Client: My target is a SUF system NifU family Fe-S cluster assembly protein from Massilia: MTNAQILYQDEILKYGRQPNNRGVLADANLQLQGDSPICGDHLRLYLRVDAGRVQAVSFSSSACCALCMASASMMTDAIKGLSIAGARALREQFPAMVAGDVDAGERLQTPQLAGLRVFERIRDVPSRTECVSLSWNTLGTLLSTAHIARSNIAELAE

My starting nanobody is: QVQLVESGGGSVQAGGSLRLSCAASGNIDSINMLGWFRQGPGKEREGVASISRSSGGTYYTDSVKGRFTISQDNAKNTIYLQMNSLKPEDTAMYFCAGIVITRDSSGNVSIYNYWGRGTQVTVSS

Backbone model:
Amino acid sequence: MTNAQILYQDEILKYGRQPNNRGVLADANLQLQGDSPICGDHLRLYLRVDAGRVQAVSFSSSACCALCMASASMMTDAIKGLSIAGARALREQFPAMVAGDVDAGERLQTPQLAGLRVFERIRDVPSRTECVSLSWNTLGTLLSTAHIARSNIAELAE
Amino acid sequence: QVQLVESGGGSVQAGGSLRLSCAASGNIDSINMLGWFRQGPGKEREGVASISRSSGGTYYTDSVKGRFTISQDNAKNTIYLQMNSLKPEDTAMYFCAGIVITRDSSGNVSIYNYWGRGTQVTVSS
């Protein structure tokens, strides 16, 4: 595939223009700003996590290219309803696929997850990897931060 | 307005020890926790250890329990990570993080991280 064919795939264009789950989640109990210094993209990720599950998710963005928007849209669709462990597993699989791990891409088998494979060939356009990865890196950092801060977060909730 | 400056990284043999430092300066009153994250080649940045600035409560990820000790000197706004019994899998860029946890009037929690530039730790077998 040429770079134009990789970047102009129908699903990337669709979700880049009209992403799902864009907005502020009023009842979020976890949120984090993610920034990419390389491409200048910014987004904020919002989660509502109850009983170890991602009950709701959204993102807002002040500066996010079409790839960043499409990736954030698809990421938020994919993790909605998952356990925290499931969201972490997906967070590991997606960047591995983008880095060229064929087995990681093949593990994305359900119809909801198979759509993420449109990004598989971004490995051939490395200048755009940062745009595709921002929402996923923000998710990873948010879950890791919440995990190491869990006692302090619980104190604030009381 | 927050600056986090790490030091103490380097190369050691397996079984060796290193001590990392992170000095926090600037508008740091809002920081609830200071901590260490690490990122190995091709991996996500993961939390390693943290300490609450108010309570002194600590957290450690399972793979470092019993080997790493986080501590703080509140007079110097500095945290330390004593890393003993180092293993090759501890090889990573280590980042200091200032973790801000806020709660609005509706009960929504927001987490914001300030990051240092990182210090490399390399453990050879």
């Amino acid at each position: 595939m040429t770079n134009a064919q990789i970047l102009y795939q129908d699903e990337i264009l669709k979700y880049g223009r009209q992403p799902n789950n864009r907005g502020v989640l009023a009842d979020a109990n976890l949120q984090l700003q993610g920034d990419s210094p390389i491409c200048g993209d910014h987004l904020r990720l919002y989660l509502r996590v109850d009983a170890g599950r991602v009950q709701a998710v959204s993102f807002s963005s002040s500066a996010c290219c079409a790839l960043c928007m499409a990736s954030a849209s698809m990421m938020t669709d994919a993790i909605k309803g998952l356990s925290i462990a499931g969201a972490r597993a997906l967070r590991e699989q997606f960047p591995a696929m983008v880095a060229g791990d064929v087995d990681a891409g093949e593990r994305l088998q359900t119809p909801q997850l198979a759509g993420l494979r449109v990004f598989e060939r971004i490995r051939d356009v490395p200048s755009r990897t940062e745009c595709v990865s921002l929402s996923w890196n923000t998710l990873g950092t948010l879950l890791s931060t919440a995990h190491i801060a869990r006692s302090n977060i619980a104190e604030l909730a009381e | 307005q927050v600056q986090l400056v790490e030091s103490g990284g380097g190369s050691v043999q397996a079984g060796g020890s290193l001590r990392l430092s992170c000095a926090a300066s600037g508008n740091i009153d809002s920081i609830n926790m200071l901590g260490w994250f690490r990122q190995g080649p091709g991996k996500e940045r993961e939390g390693v250890a943290s300490i609450s600035r108010s309570s002194g409560g600590t957290y450690y990820t399972d793979s470092v329990k019993g080997r790493f000790t986080i501590s703080q000197d509140n007079a110097k706004n500095t945290i330390y990570l004593q890393m003993n019994s180092l293993k090759p899998e501890d090889t990573a860029m280590y980042f200091c993080a200032g973790i801000v946890i806020t709660r609005d009037s509706s009960g929504n929690v927001s987490i914001y991280n300030y990051w240092g530039r990182g210090t490399q730790v390399t453990v050879s077998s």

How does it sit?

Consultant: Its framework and CDR2 lie against a helical stretch around target Thr145 and Ile148. CDR3 touches both that stretch and a strand around target Gln31. Numbering is sequential along each chain. Every structure and binding effect here is computed, not measured.

Client: Binder Ser52 grazes target Asn152, and binder Ile99 rests on target Thr145. Might Ser52Arg with Ile99Val be expected to bind more poorly?

Consultant: Yes, far poorer binding is expected. No reliable pose emerges, so contacts cannot explain it.

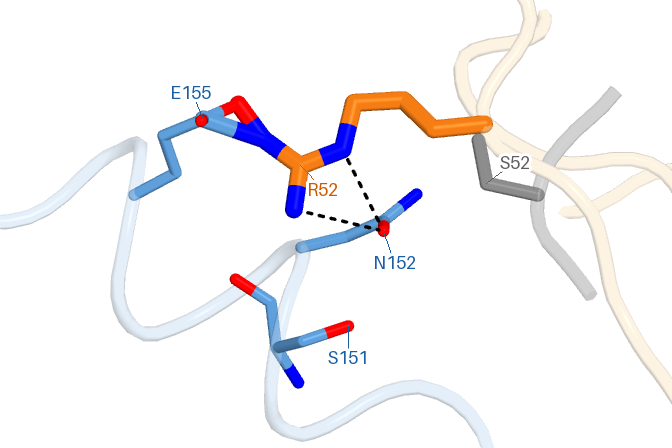
Ser52Arg near target Ser151, Asn152 and Glu155, with the old side chain gray, the new orange and target residues blue. Throughout, dashed lines are the polar contacts of just the one model drawn; some don't hold up in repeat predictions, and the text doesn't count them.

Client: Do Ile101Val and Asn113Tyr weaken the modelled interaction? The isoleucine touches target Ile153 and Leu156; the asparagine hydrogen-bonds to target Thr145.

Consultant: Yes, it is predicted to weaken greatly, with no dependable pose. Tyrosine may be too bulky here.

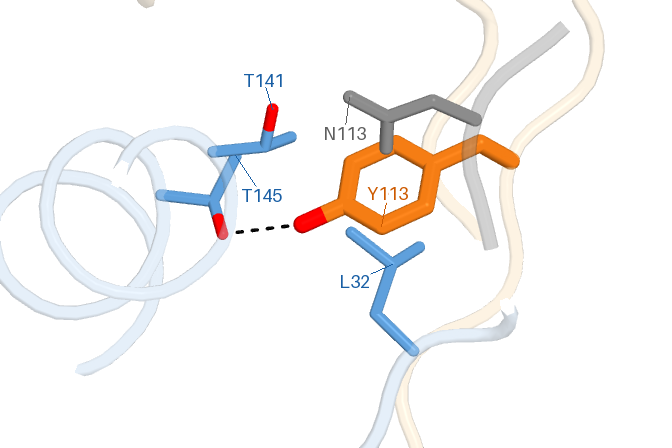
Asn113Tyr near target Leu32, Thr141 and Thr145.

Client: Tell me what Tyr112Leu with Asn113Asp does to computed affinity. The originals contact target Gln33 and Thr145, respectively.

Consultant: It sharply lowers predicted affinity and leaves the placement uncertain. Burying aspartate's charge could be costly.

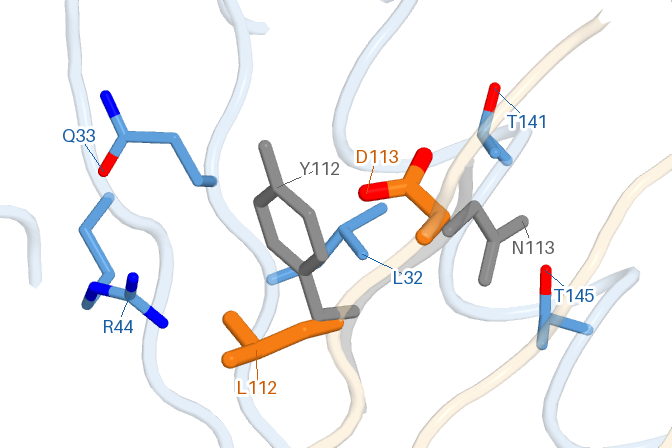
Tyr112Leu and Asn113Asp, overlaid on the parent pose, near target Gln33 and Thr145.

Client: Suppose someone swaps in Ile111Thr and Asn113Gln. Both originals meet target Thr145, and the isoleucine also reaches target Gln31, Leu142 and Ala146. An upgrade?

Consultant: No, a large predicted downgrade, without a trustworthy pose. Threonine may be too small and polar for that greasy patch.

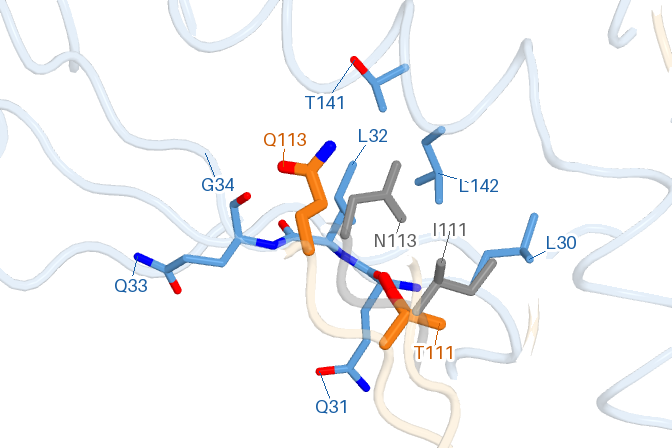
Ile111Thr and Asn113Gln near target Gln31, Leu32 and Leu142.

Client: Might Arg103Ser with Asn113Phe be predicted to bind more poorly? The arginine hydrogen-bonds to the backbone of target Leu156 and Ala157, the asparagine to target Thr145.

Consultant: Yes, much poorer binding is expected. No clear pose forms, perhaps because those bonds are lost.

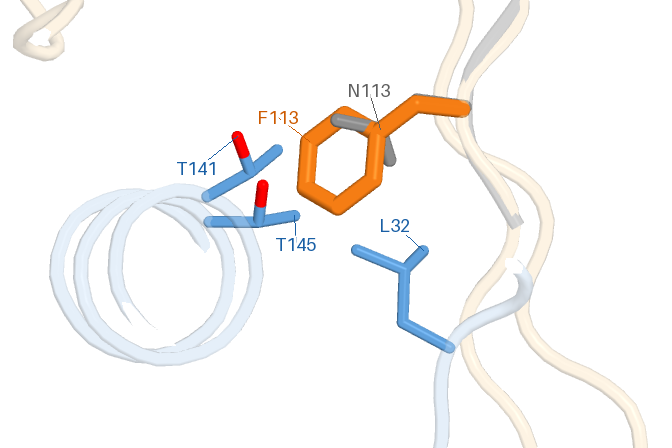
Asn113Phe, overlaid on the parent pose, near target Leu32 and Thr145.

Client: Do Tyr59Arg and Ser110Thr weaken the predicted interaction? The tyrosine hydrogen-bonds to target His147 and touches Ile148; the serine meets target Gln31.

Consultant: Yes, the modelled interaction weakens. Both replacements make hydrogen bonds, but binder Arg59 approaches target Arg150, suggesting charge repulsion. Binder Ile111 also loses its backbone bond to target Gln31.

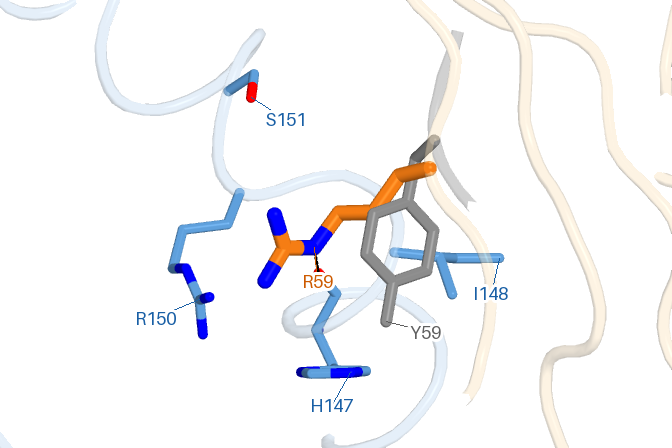
Tyr59Arg near target His147, Ile148 and Arg150.

Client: Tell me what Arg103Tyr with Val109Met does. The arginine holds target Leu156 and Ala157; the valine skims target Ala28 through Gln31.

Consultant: Computed affinity falls steeply, with no credible pose to show why.

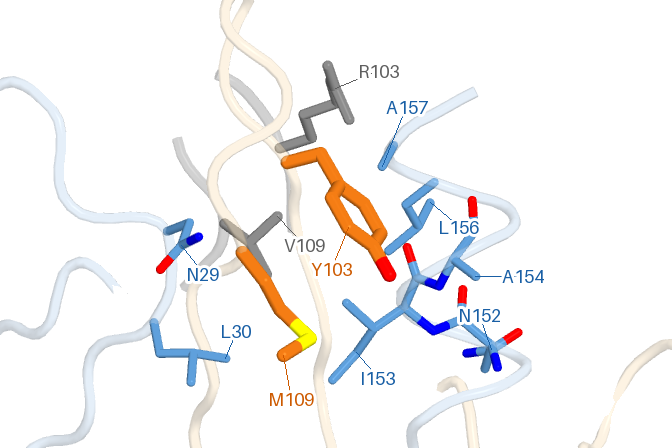
Arg103Tyr and Val109Met, overlaid on the parent pose, near target Asn29, Ile153 and Leu156.

Client: Would Ile99Thr with Ser110Asp be an upgrade? The originals lean on target Thr145 and Gln31, respectively.

Consultant: No, a large downgrade is predicted, and the pose is unresolved. Added polarity may make these positions harder to bury.

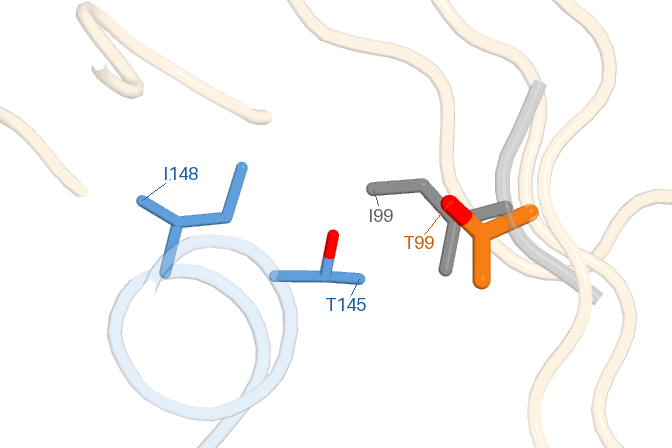
Ile99Thr, overlaid on the parent pose, near target Thr145 and Ile148.

Client: Might Ser50Ala with Val109Tyr be expected to bind more poorly? The serine hydrogen-bonds to target Ile148's backbone; the valine brushes target Ala28 through Gln31.

Consultant: No, it is expected to bind better, and becomes the parent sequence. Binder Ala50 gives up that bond, but binder Tyr109 reaches target Ile153 and Leu156. Covering those hydrophobic side chains may help, though framework contacts change too.

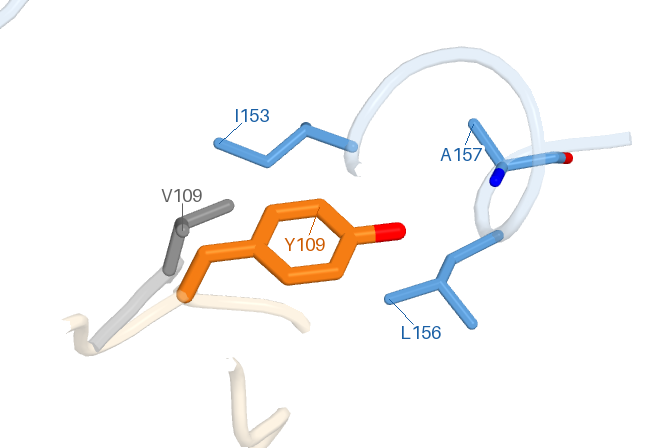
Val109Tyr near target Ile153 and Leu156, with the old binder overlaid on the new pose.

Client: Do Tyr109Leu and Tyr112Trp weaken the modelled interaction? The first tyrosine covers that hydrophobic pair; the second now only grazes target Gln31.

Consultant: Yes, predicted binding weakens. Binder Leu109 keeps target Ile153 but loses Leu156, and the tryptophan hardly engages. Reduced coverage is a plausible cause.

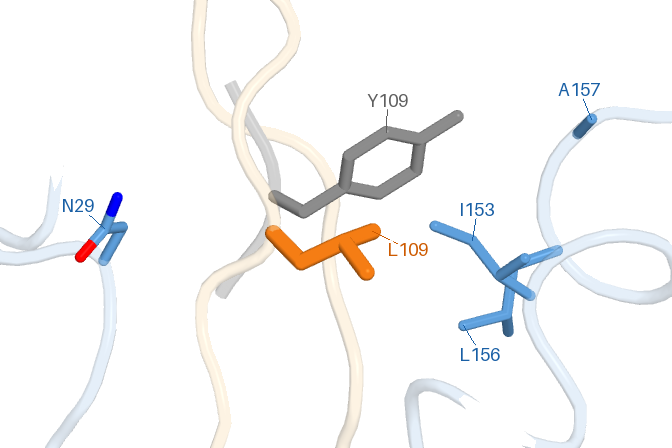
Tyr109Leu near target Ile153 and Leu156.

Client: Tell me what Ile99Val with Asn113Met does. The isoleucine touches target Thr145 and Ile148; the asparagine meets target Leu32 and bonds to Thr145.

Consultant: It greatly lowers expected affinity, leaving no convincing pose. Methionine probably cannot replace that hydrogen bond, and valine offers less packing surface.

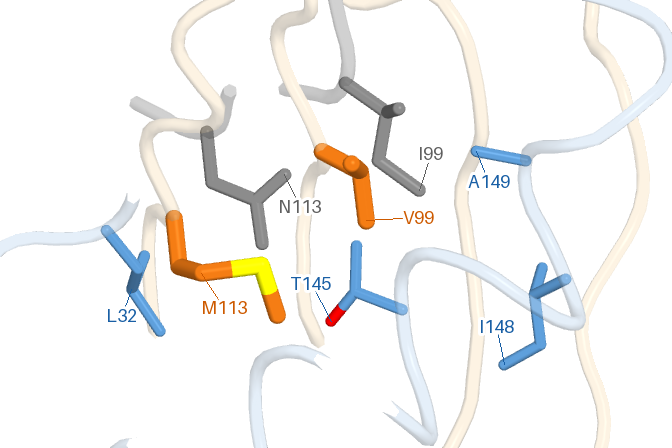
Ile99Val and Asn113Met near target Leu32, Thr145 and Ile148.

Client: Suppose someone swaps in Tyr59Gly and Asn108Met. The tyrosine lies against target His147 and Ile148; the asparagine hydrogen-bonds to target Arg48. An upgrade?

Consultant: Yes, a predicted upgrade, and both mutations carry forward. The pose shifts, and binder Met108 nestles against target Ala28, Asn29, Gln31 and Tyr46, while the glycine makes little contact. Either broader packing or the room freed by removing the ring could be responsible.

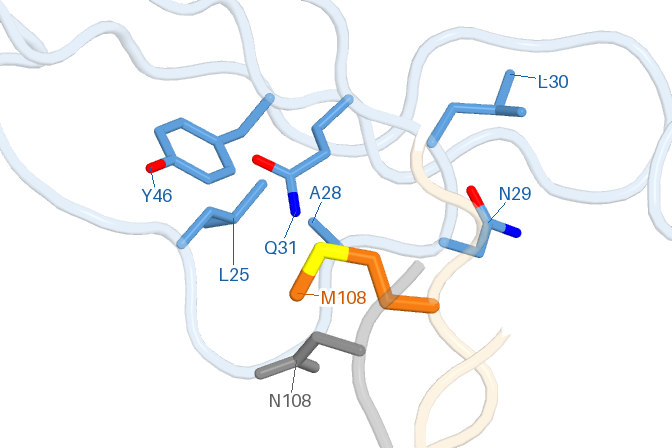
Asn108Met near target Ala28, Asn29, Gln31 and Tyr46, with the old binder overlaid on the new pose.

Client: Might Gly107Asp with Asn113Ala be predicted to bind more poorly? The glycine brushes target Asn29; the asparagine still bonds to target Thr145.

Consultant: Yes, far poorer binding is expected. The aspartate only skims target Asn29, and the alanine has no stable contact. The missing hydrogen bond is a likely cause, though losing glycine could also matter.

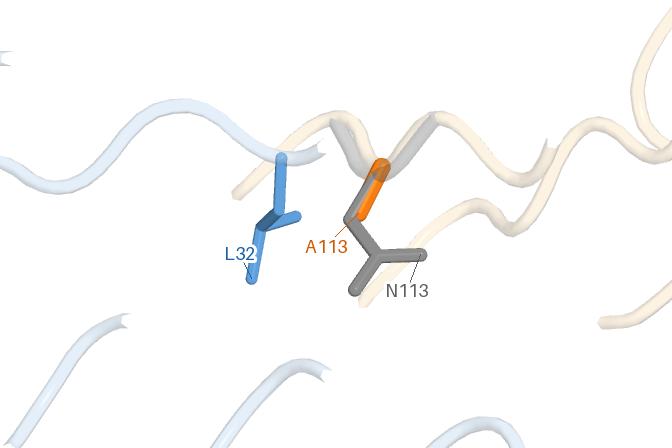
Asn113Ala near target Leu32, with the old binder overlaid on the new pose.

Client: Do Ile99Met and Met108Gln weaken the predicted interaction? The isoleucine sits on target Thr145, the methionine on the patch around target Asn29.

Consultant: Yes, it weakens in the model. Binder Met99 still touches target Thr145, and binder Gln108 hydrogen-bonds to the backbone of target Ala26 and Ala28. Those bonds may not repay the lost packing.

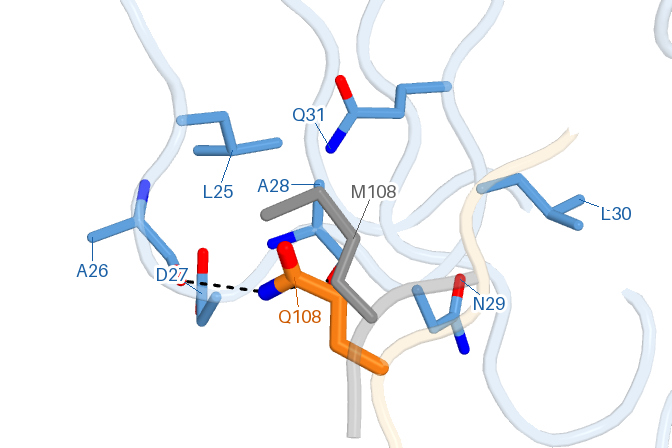
Met108Gln near target Ala26, Ala28 and Asn29.

Client: Tell me what Tyr109Val with Ile111Met does. The tyrosine touches target Ile153 and Glu155, the isoleucine target Leu32 and Thr145, and both make backbone bonds to the target strand.

Consultant: It raises predicted affinity, giving a new parent sequence. The backbone bonds persist. The restored valine touches target Leu30 and Ile153, while the methionine adds target Leu142 and Ala146. Together they seem to fill the space between strand and helix better.

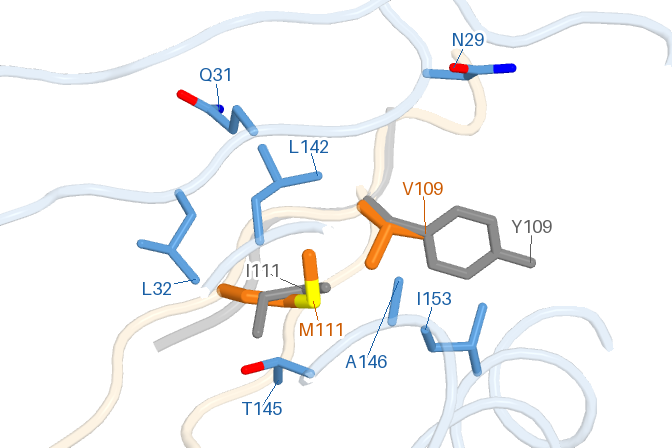
Tyr109Val and Ile111Met near target Gln31, Leu32, Leu142 and Ile153.

Client: Would Ile101Phe with Arg103Gln be an upgrade? The isoleucine contacts target Asn152, Ile153 and Leu156; the arginine, target Leu156 and Ala157.

Consultant: No, a computed downgrade. Phenylalanine keeps the same partners, but glutamine loses target Ala157, and binder Tyr112 lets go of target Gln33 and Asp35. The loop may sit less snugly.

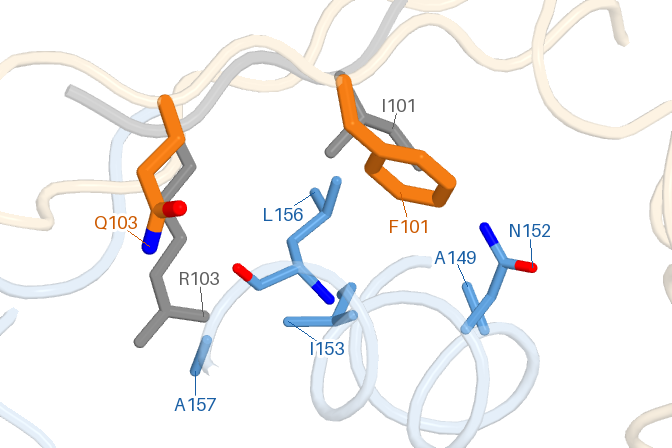
Ile101Phe and Arg103Gln near target Ile153, Leu156 and Ala157.

Client: Might Thr102Pro with Gly107Tyr be expected to bind more poorly? The originals only graze target Leu156 and Asn29, respectively.

Consultant: Yes, much poorer binding is expected. Neither replacement gains a contact, and binder Arg103, Met108 and Tyr112 lose packing. Adding proline or removing glycine may distort the loop.

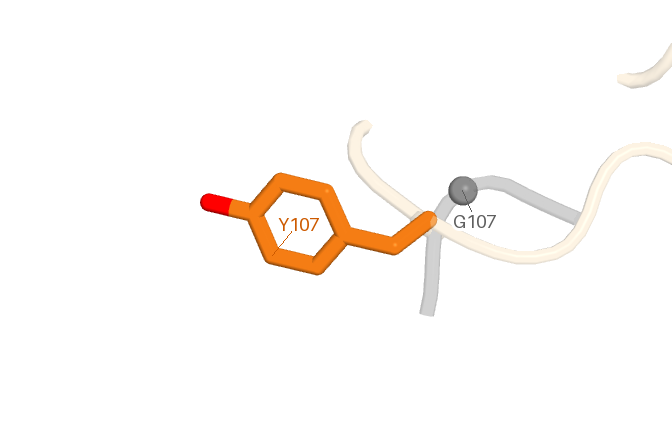
Gly107Tyr, with no target residue close enough to draw.

Client: Which design comes out best?

Consultant: The one carrying Ser50Ala, Tyr59Gly, Asn108Met and Ile111Met, predicted to bind far better than the start: QVQLVESGGGSVQAGGSLRLSCAASGNIDSINMLGWFRQGPGKEREGVAAISRSSGGTGYTDSVKGRFTISQDNAKNTIYLQMNSLKPEDTAMYFCAGIVITRDSSGMVSMYNYWGRGTQVTVSS

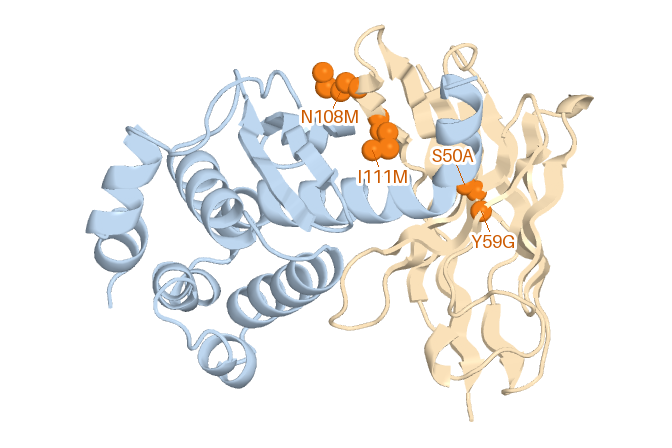
The final complex, target pale blue and binder pale orange, with side chains that differ from the start as orange spheres.

Client: What does this target want from a binder?

Consultant: Every round pairs two mutations, so individual preferences are inferences. The predictions favor a CDR3 that pairs its backbone with target Asn29 and Gln31 and supplies hydrophobic side chains: binder Met108 on the strand, Val109 and Met111 between strand and helix, and Ile99 and Ile101 along the helix. In the framework, binder Phe37 covers target Thr145 and Ile148, and binder Glu44 forms a salt bridge with target Arg91.

They also favor keeping binder Arg103 against target Leu156 and Ala157, and especially the small, neutral amide of binder Asn113 bonded to target Thr145; every variant replacing that asparagine fares far worse. They discourage polar replacements at binder positions 99, 108 and 111, extra positive charge near target Arg150, and changes at binder Thr102 and Gly107 that could constrain the loop.